The starting design is a nanobody (VHH) directed at a homeodomain-like domain-containing protein from Hymenobacter, possibly just one domain of it.

Target sequence: MVLTKSVHPDPGMEPLTREQQIEALRKNLTVADQEKICARHHIGRATYYRIIQAFDLKNKVMLDIVQLAEANKQAADQRAEQAAASLKKLL

Starting nanobody: EVQLQASGGGLVQAGGSLRLSCAASRSFINIIVTGWYRQAPGKQRELVASITRSGSANYPDSVKGRFAISRDNAENTVYLQMNSLKPEDTAVYYCNTIGLLGFSFWGQGTQVTVSS

Predicted starting complex, target first:
């Protein structure tokens, strides 16, 4: 059992589809990130994409990919927060 | 291996209290929602508490006023305070997290048994 499907409404949360989550990964990973993951796990680019498409969260490479993308998203959000705070000081 | 570990379960008399803990191996900064779920034998898993990154909590009517969820970002831990326990609360309790990109992770559960 790897797929969660809420049968109860989560307040303010709509479940993302598999395709939306895969797109979110792509938006938050660079070519350098892909190369790092591939080197770490001794896999090629084709295998990297197959792992993402298989969408198996028990796969250690997939977990590494998800964790890296989430860290990148968090860093980007922090930069945006800091920029907004600096702009407020100028106003 | 990503691990969420629920702990603090046990055997308690009806009317008693327990406090459950959910420890995450990754930073809660990357987690936007944490939820507590329970599953009794032969029944479907149900949500009993959730808390957002901002601290907003939500409960179904069956536990509202008896259960309280809280989080400690410094400890990467979420707590569930369960008061006025009833035999109907007997279940395995699980915690779950949803990250910034919508990926959902579950840990192993902790048994709560409420005797009449």
């Amino acid at each position: 059992m790897v797929l969660t499907k809420s049968v109860h409404p989560d307040p303010g949360m709509e479940p993302l589809t598999r395709e939306q989550q895969i797109e979110a990964l792509r938006k938050n990973l660079t070519v350098a990130d892909q190369e790092k993951i591939c080197a770490r796990h001794h896999i090629g680019r084709a295998t990297y994409y197959r792992i993402i498409q298989a969408f198996d969260l028990k796969n250690k490479v997939m977990l590494d990919i998800v964790q890296l993308a989430e860290a990148n998203k968090q860093a980007a959000d922090q930069r945006a927060e800091q920029a907004a705070a600096s702009l407020k000081k100028l106003l | 291996e990503v691990q969420l570990q629920a702990s603090g379960g046990g055997l308690v008399q009806a009317g008693g209290s327990l406090r459950l803990s959910c420890a995450a191996s990754r930073s809660f900064i990357n987690i936007i929602v944490t939820g507590w779920y329970r599953q009794a034998p032969g029944k479907q898993r149900e949500l009993v508490a959730s808390i957002t990154r901002s601290g907003s909590a939500n409960y179904p009517d069956s536990v509202k006023g008896r259960f309280a969820i809280s989080r400690d970002n410094a400890e990467n831990t979420v707590y569930l305070q369960m008061n006025s326990l009833k035999p109907e609360d007997t279940a395995v309790y699980y915690c779950n997290t949803i990250g910034l990109l919508g990926f959902s992770f579950w840990g192993q559960g902790t048994q709560v048994t409420v005797s009449s």

Numbering runs sequentially along each chain, not by an antibody scheme. All structures and outcomes here are computed predictions, and real binding may differ.

The nanobody sits mainly on its CDR3 loop. Leu100 and Leu101 lie against the helix bearing target Lys73, the Gly102 backbone hydrogen-bonds to target Gln21, Phe103 rests among target Gln21, Leu25, Phe55, Leu57 and Val66, and Phe105 meets target Leu63. Outside CDR3, Asn30 and Arg53 reach target Gln74, Ile32 touches target Met13, and Trp106 touches target Thr4.

Each step edits the template, meaning the best design so far. Residues belong to the nanobody unless marked as the target's.

## Step 1

Problem: What does Gly35Tyr/Gly99Thr, in CDR1 and CDR3, do to the starting design?

Solution: Predicted binding is stronger, and this becomes the template. Tyr35 reaches target Pro9, where glycine had no steady contact. Gly99 only grazed target Glu70, whereas Thr99 rests against it and forms a hydrogen bond. The Leu100 and Leu101 backbones now bond to that glutamate too. This network plausibly anchors CDR3, though neither edit is tested alone.

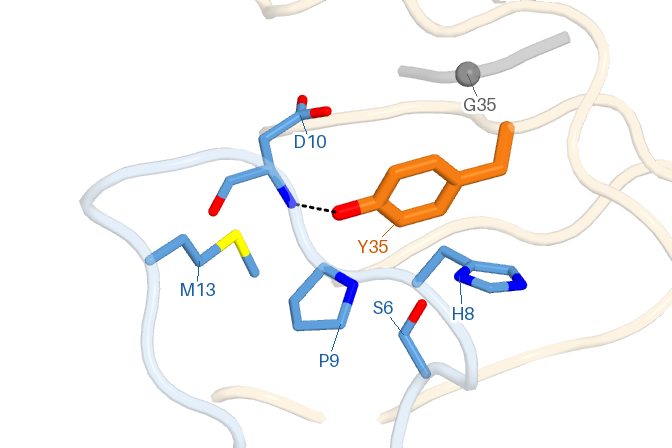
Gly35Tyr near target Pro9, with old side chains gray, new ones orange and target residues blue. In every panel, a dashed line is a polar contact in that particular model; the text follows the consensus of the predictions, so the two can differ.

## Step 2

Problem: How does the CDR3 pair Thr99His/Leu100Trp compare?

Solution: It is predicted to be neutral, so the template stays. His99 preserves the hydrogen bond to target Glu70. Trp100 also bonds there and keeps target Lys73, but trades target Gln74 for target Ala24 and Asn28. The nanobody repositions, with CDR1 gaining some contacts and losing others, so the changes may cancel.

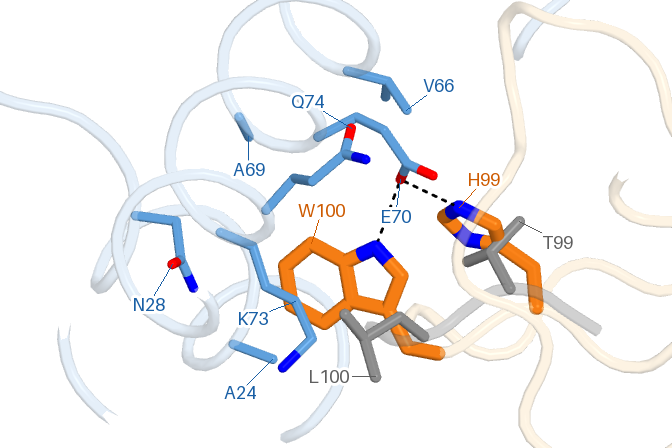
Thr99His/Leu100Trp with target Ala24, Asn28, Glu70 and Lys73.

## Step 3

Problem: What follows from Phe103Tyr/Phe105Trp in CDR3?

Solution: The variant greatly underperforms in silico and is dropped. The model cannot place it reliably, so its contacts are unknown. In the template, Phe103 occupies a largely hydrophobic patch and Phe105 lies against target Leu57 and Leu63. An added hydroxyl or a larger ring may fit poorly there.

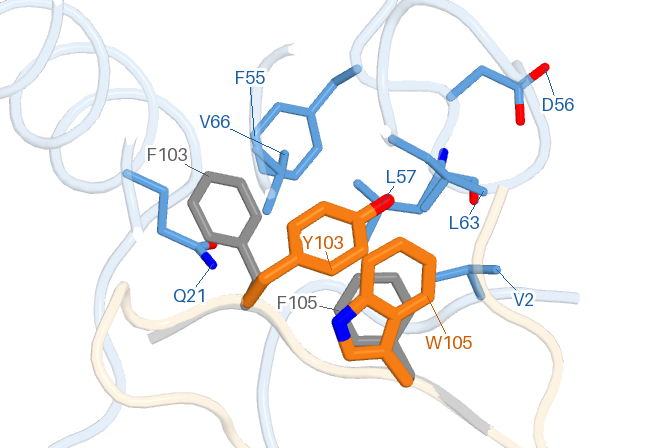
Phe103Tyr/Phe105Trp laid onto the earlier pose, near target Phe55, Leu57 and Leu63.

## Step 4

Problem: How does Arg26Tyr/Leu101His, spanning CDR1 and CDR3, fare?

Solution: Predicted binding is much weaker, with no dependable pose, and the template stands. Tyrosine cannot reproduce Arg26's salt bridge to target Asp64. Histidine puts a polar ring where Leu101 nestles among target Ala24, Ala69, Glu70 and Lys73. Either edit could be responsible.

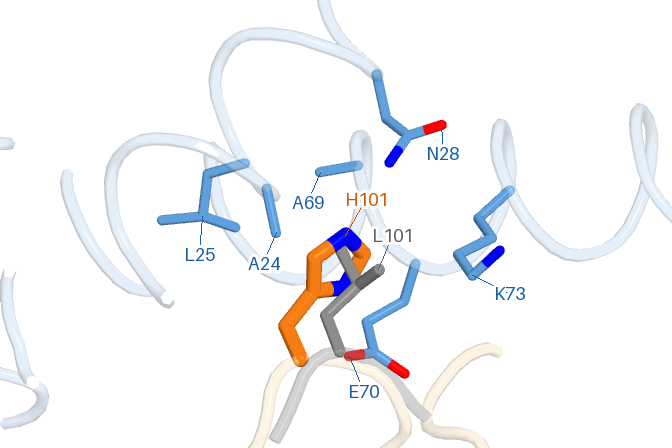
Leu101His with target Ala24, Ala69, Glu70 and Lys73.

## Step 5

Problem: What is the effect of Phe28Asn in CDR1?

Solution: The modelled interaction is essentially unchanged, and the edit is not kept. Asparagine touches target Gln67 as phenylalanine did, suggesting that this contact needs no aromatic ring. Elsewhere, Arg26 settles against target Gln67 while Leu101 loses target Ala24.

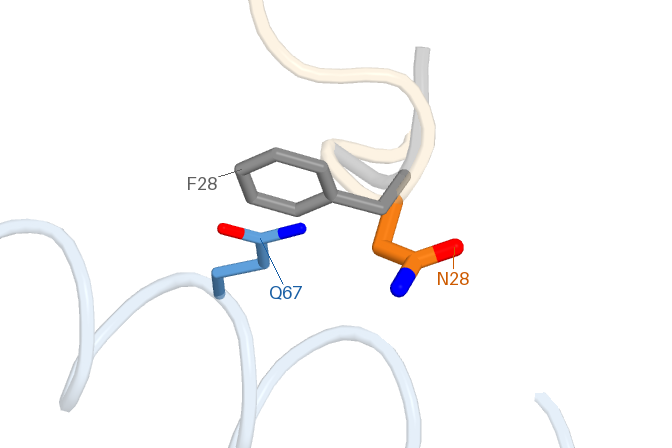
Phe28Asn beside target Gln67.

## Step 6

Problem: What happens with Leu101Tyr/Ser104Thr in CDR3?

Solution: This variant is predicted to bind far more weakly and is discarded. No trustworthy pose emerges. Ser104 only brushed target Gln21 and Leu57, so suspicion falls more on replacing the well-surrounded Leu101 with a long, rigid ring, although the pair cannot be separated.

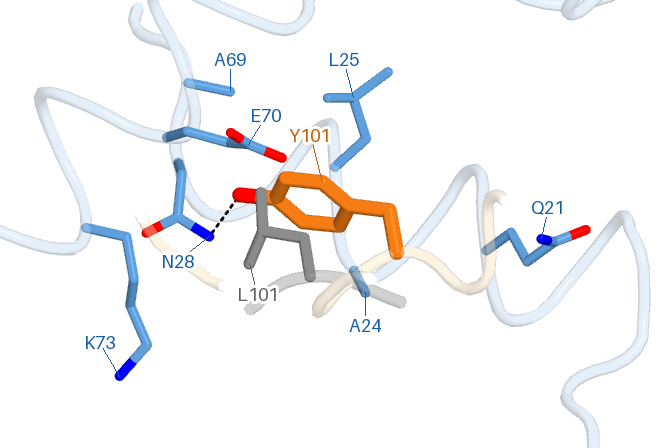
Leu101Tyr among target Ala24, Leu25, Ala69 and Lys73.

## Step 7

Problem: How does Asn30His/Leu101Tyr, in CDR1 and CDR3, compare?

Solution: It is predicted to be strongly deleterious, and the template is retained. Its placement is uncertain. Asn30 had hydrogen-bonded to target Gln74 and the backbone of target Glu70, which histidine may not manage. Tyr101 is shared with step 6, which points toward it without isolating it.

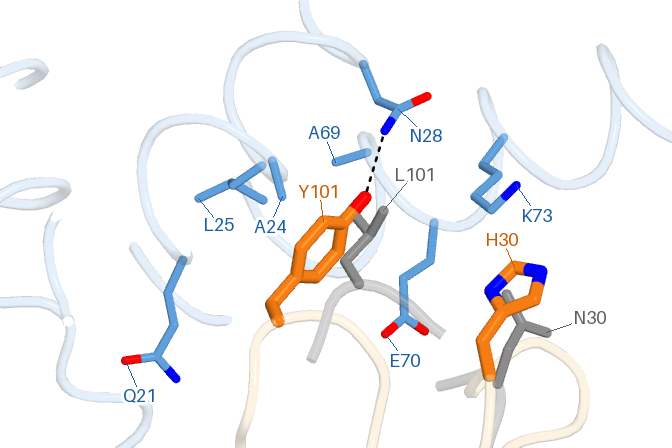
Asn30His/Leu101Tyr, with target Ala24, Glu70 and Lys73 drawn.

## Step 8

Problem: What does Thr99Ile/Phe105Tyr do in CDR3?

Solution: The modelled interaction gets much weaker, so neither edit is kept. The model settles on no convincing arrangement. Isoleucine cannot make the side-chain hydrogen bond to target Glu70 that threonine and histidine can offer, and tyrosine brings a hydroxyl toward target Leu57 and Leu63. Both are plausible costs.

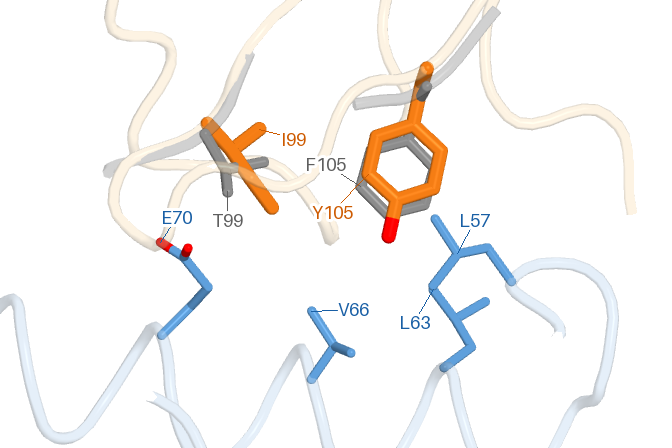
Thr99Ile/Phe105Tyr with target Leu57, Leu63 and Glu70.

## Step 9

Problem: What is the effect of Leu100Ala in CDR3?

Solution: It outperforms the template in silico and replaces it. Alanine gives up leucine's contacts with target Lys73 and Gln74 but keeps the backbone hydrogen bond to target Glu70. Asn30 now presses against target Glu70, and Leu101 reaches target Asn28. Leucine's contacts seem dispensable, and removing it may let the neighbours settle.

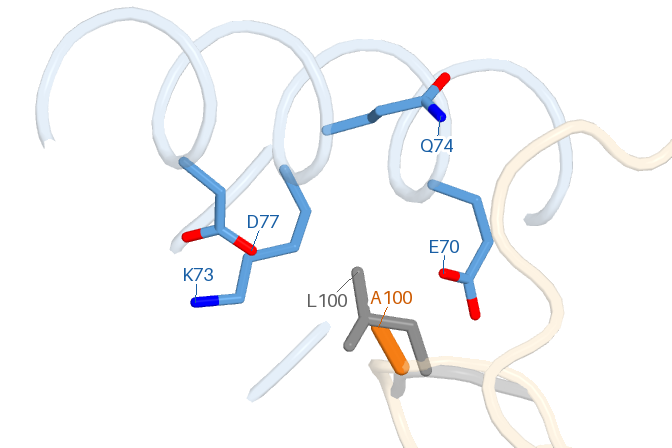
Leu100Ala near target Glu70, Lys73 and Gln74.

## Step 10

Problem: How does Ile98Leu in CDR3 fare?

Solution: Predicted binding is about the same, and Ile98 stays. Leucine touches target Met13, whereas isoleucine had no steady partner. The added hydrophobic contact is apparently too minor to matter.

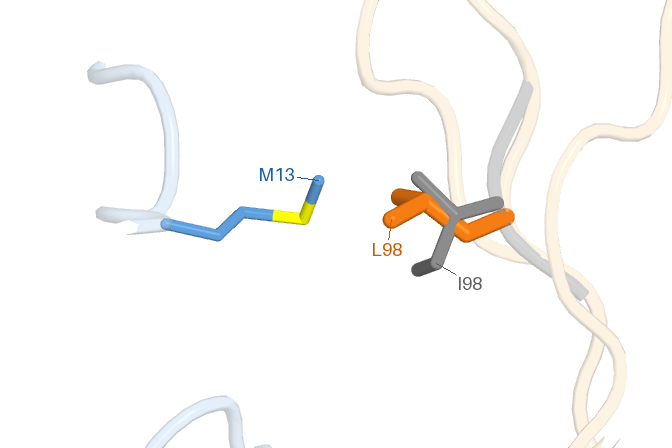
Ile98Leu beside target Met13.

## Step 11

Problem: What follows from the CDR3 edits Leu101Trp/Phe103Thr?

Solution: The pair underperforms by a wide margin in silico and is set aside, with no reliable pose. Tryptophan may crowd the space between target Ala24 and Ala69, while small, polar threonine is unlikely to cover target Leu25, Phe55, Leu57 and Val66 as phenylalanine does.

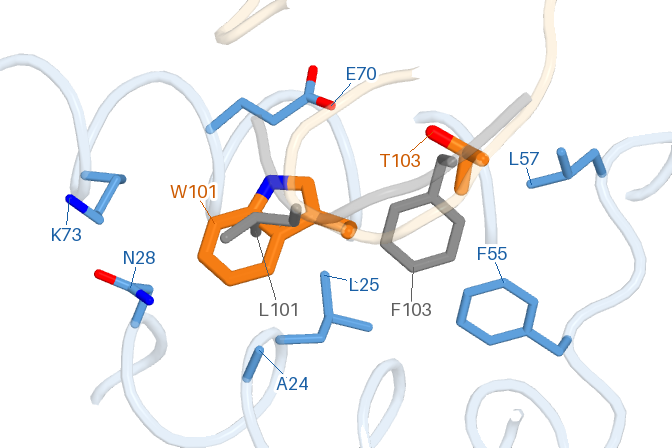
Leu101Trp/Phe103Thr with target Ala24, Leu25, Phe55 and Leu57.

## Step 12

Problem: What does Asn30Glu do in CDR1?

Solution: The variant is predicted to bind more weakly, so Asn30 remains. Glutamate still touches target Gln74, but loses asparagine's hydrogen bonds to the side chain and backbone of target Glu70 and sits near target Asp77. Lost hydrogen bonds and charge repulsion probably outweigh a new hydrogen bond from Tyr35 to target Asp10.

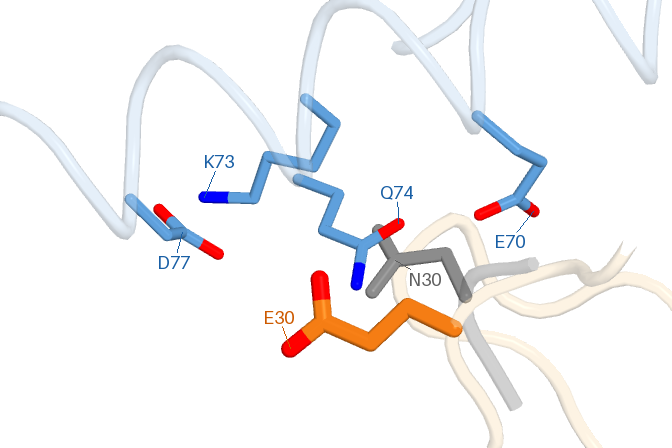
Asn30Glu with target Glu70, Gln74 and Asp77.

## Step 13

Problem: How does Ala100Leu/Gly102Leu in CDR3 compare?

Solution: The modelled interaction gets weaker, and the template holds. Leu100 regains target Lys73 and Gln74, and Leu102 adds target Leu16 while keeping the backbone bond to target Gln21. However, the nanobody moves and Leu101 loses target Ala24. Restoring Leu100 undoes step 9, so Leu102 is not necessarily to blame.

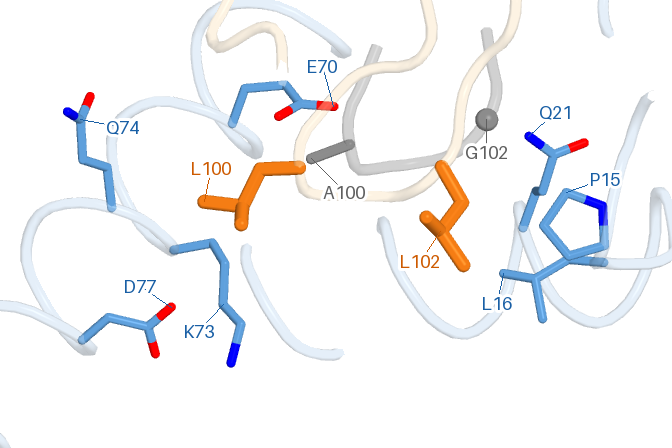
Ala100Leu/Gly102Leu with target Leu16, Gln21, Lys73 and Gln74.

## Step 14

Problem: What happens with Tyr35Val/Phe103Trp, in CDR1 and CDR3?

Solution: Predicted binding is far weaker, and the template is unchanged. The variant finds no credible placement. Tyr35 has no steady target contact in this template, so the likelier cause is tryptophan fitting badly in Phe103's hydrophobic site, though an indirect effect of valine remains possible.

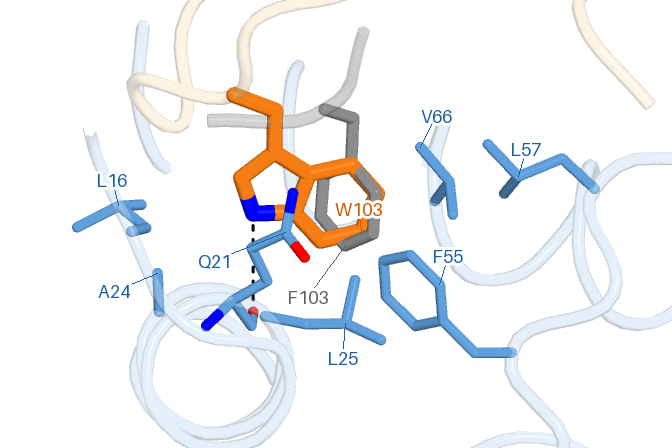
Phe103Trp among target Leu25, Phe55, Leu57 and Val66.

## Step 15

Problem: How does Tyr35Asp/Leu101Glu, in CDR1 and CDR3, fare?

Solution: These edits are predicted to be highly deleterious and are not adopted. The pose cannot be trusted. Glu101 would put a negative charge into leucine's partly nonpolar site, beside target Glu70. Asp35 removes no steady contact, but its charge could also contribute.

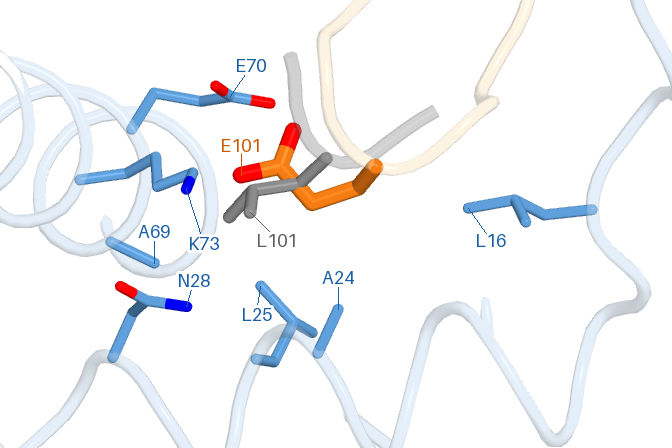
Leu101Glu laid onto the earlier pose, near target Ala24, Ala69 and Glu70.

## Step 16

Problem: What is the effect of Ser27Gly/Ile29Pro in CDR1?

Solution: The pair is predicted to be neutral and is not carried forward. Gly27 keeps the backbone hydrogen bond to target Gln67, which needs no side chain. As the nanobody shifts, Pro29 meets target Gln67 and Glu70 in place of isoleucine's partners, target Ala71 and Gln74, apparently an even exchange.

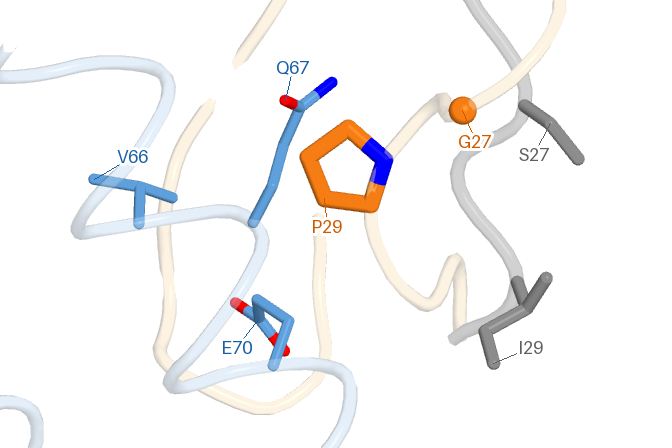
Ser27Gly/Ile29Pro near target Gln67 and Glu70, with the old nanobody laid onto the new pose.

## Step 17

Problem: What does Tyr35Gly/Ala100Lys, in CDR1 and CDR3, do?

Solution: The variant is predicted to bind more tightly and becomes the template. Lys100 lies against target Lys73, though alanine's backbone bond to target Glu70 is lost. Gly35 skims target Pro9, and Ile98 gains contact with that proline. Removing tyrosine may make room, and lysine may suit the nearby acidic residues, but no salt bridge appears and neither edit is isolated.

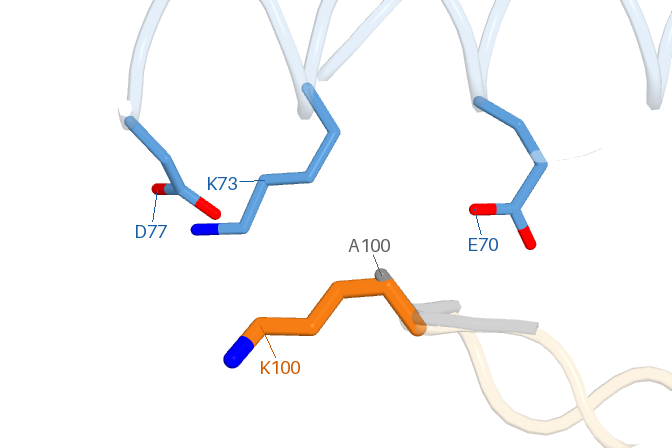
Ala100Lys with target Glu70, Lys73 and Asp77.

## Step 18

Problem: How does Ile32Thr in CDR1 compare?

Solution: It underperforms in silico, so Ile32 stays. Smaller, polar threonine loses the hydrophobic contact with target Met13. The nanobody shifts and Asn30 loses its hydrogen bonds to target Glu70. New contacts with target His8 and Pro11, and a Lys100 backbone bond to target Glu70, apparently do not compensate.

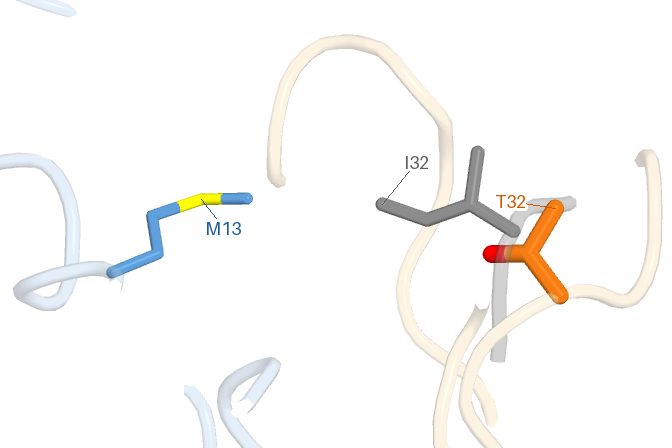
Ile32Thr beside target Met13.

## The resulting design

The best design comes from step 17. It differs from the start only by Gly99Thr/Leu100Lys, since position 35 returns to glycine. Its predicted binding is much stronger than the starting design's, with moderate confidence in the interface.

Final nanobody: EVQLQASGGGLVQAGGSLRLSCAASRSFINIIVTGWYRQAPGKQRELVASITRSGSANYPDSVKGRFAISRDNAENTVYLQMNSLKPEDTAVYYCNTITKLGFSFWGQGTQVTVSS

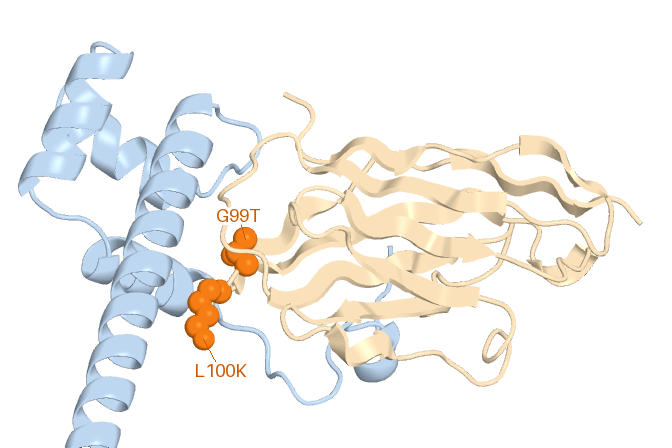
The final complex, with the target pale blue, the nanobody pale orange and side chains that differ from the start as orange spheres.

## What this target wants

The predictions favor hydrogen-bond donors around target Glu70, supplied by Thr99, Asn30 and the Leu101 backbone. They also favor hydrophobic side chains of the existing shapes: Leu101 between target Ala24 and Ala69, Phe103 against target Leu25, Phe55, Leu57 and Val66, and Phe105 against target Leu57 and Leu63. Every variant altering one of these three fares far worse, although each carries a second edit.

Around this core, the predictions favor nonpolar Ile32 against target Met13, and the Gly102 backbone holds target Gln21. Val33, Leu47, Ser50 and Ile98 gather around target Pro9. At position 100, alanine is preferred to leucine, and lysine does better still when paired with Gly35. Positions 27 to 29 and 98 tolerate the edits tried.

The modelled results argue against a negative charge at position 30 near target Asp77, a small polar residue at 32, rings or an acid at 101, and replacing either CDR3 phenylalanine. Extra contacts alone do not ensure stronger predicted binding.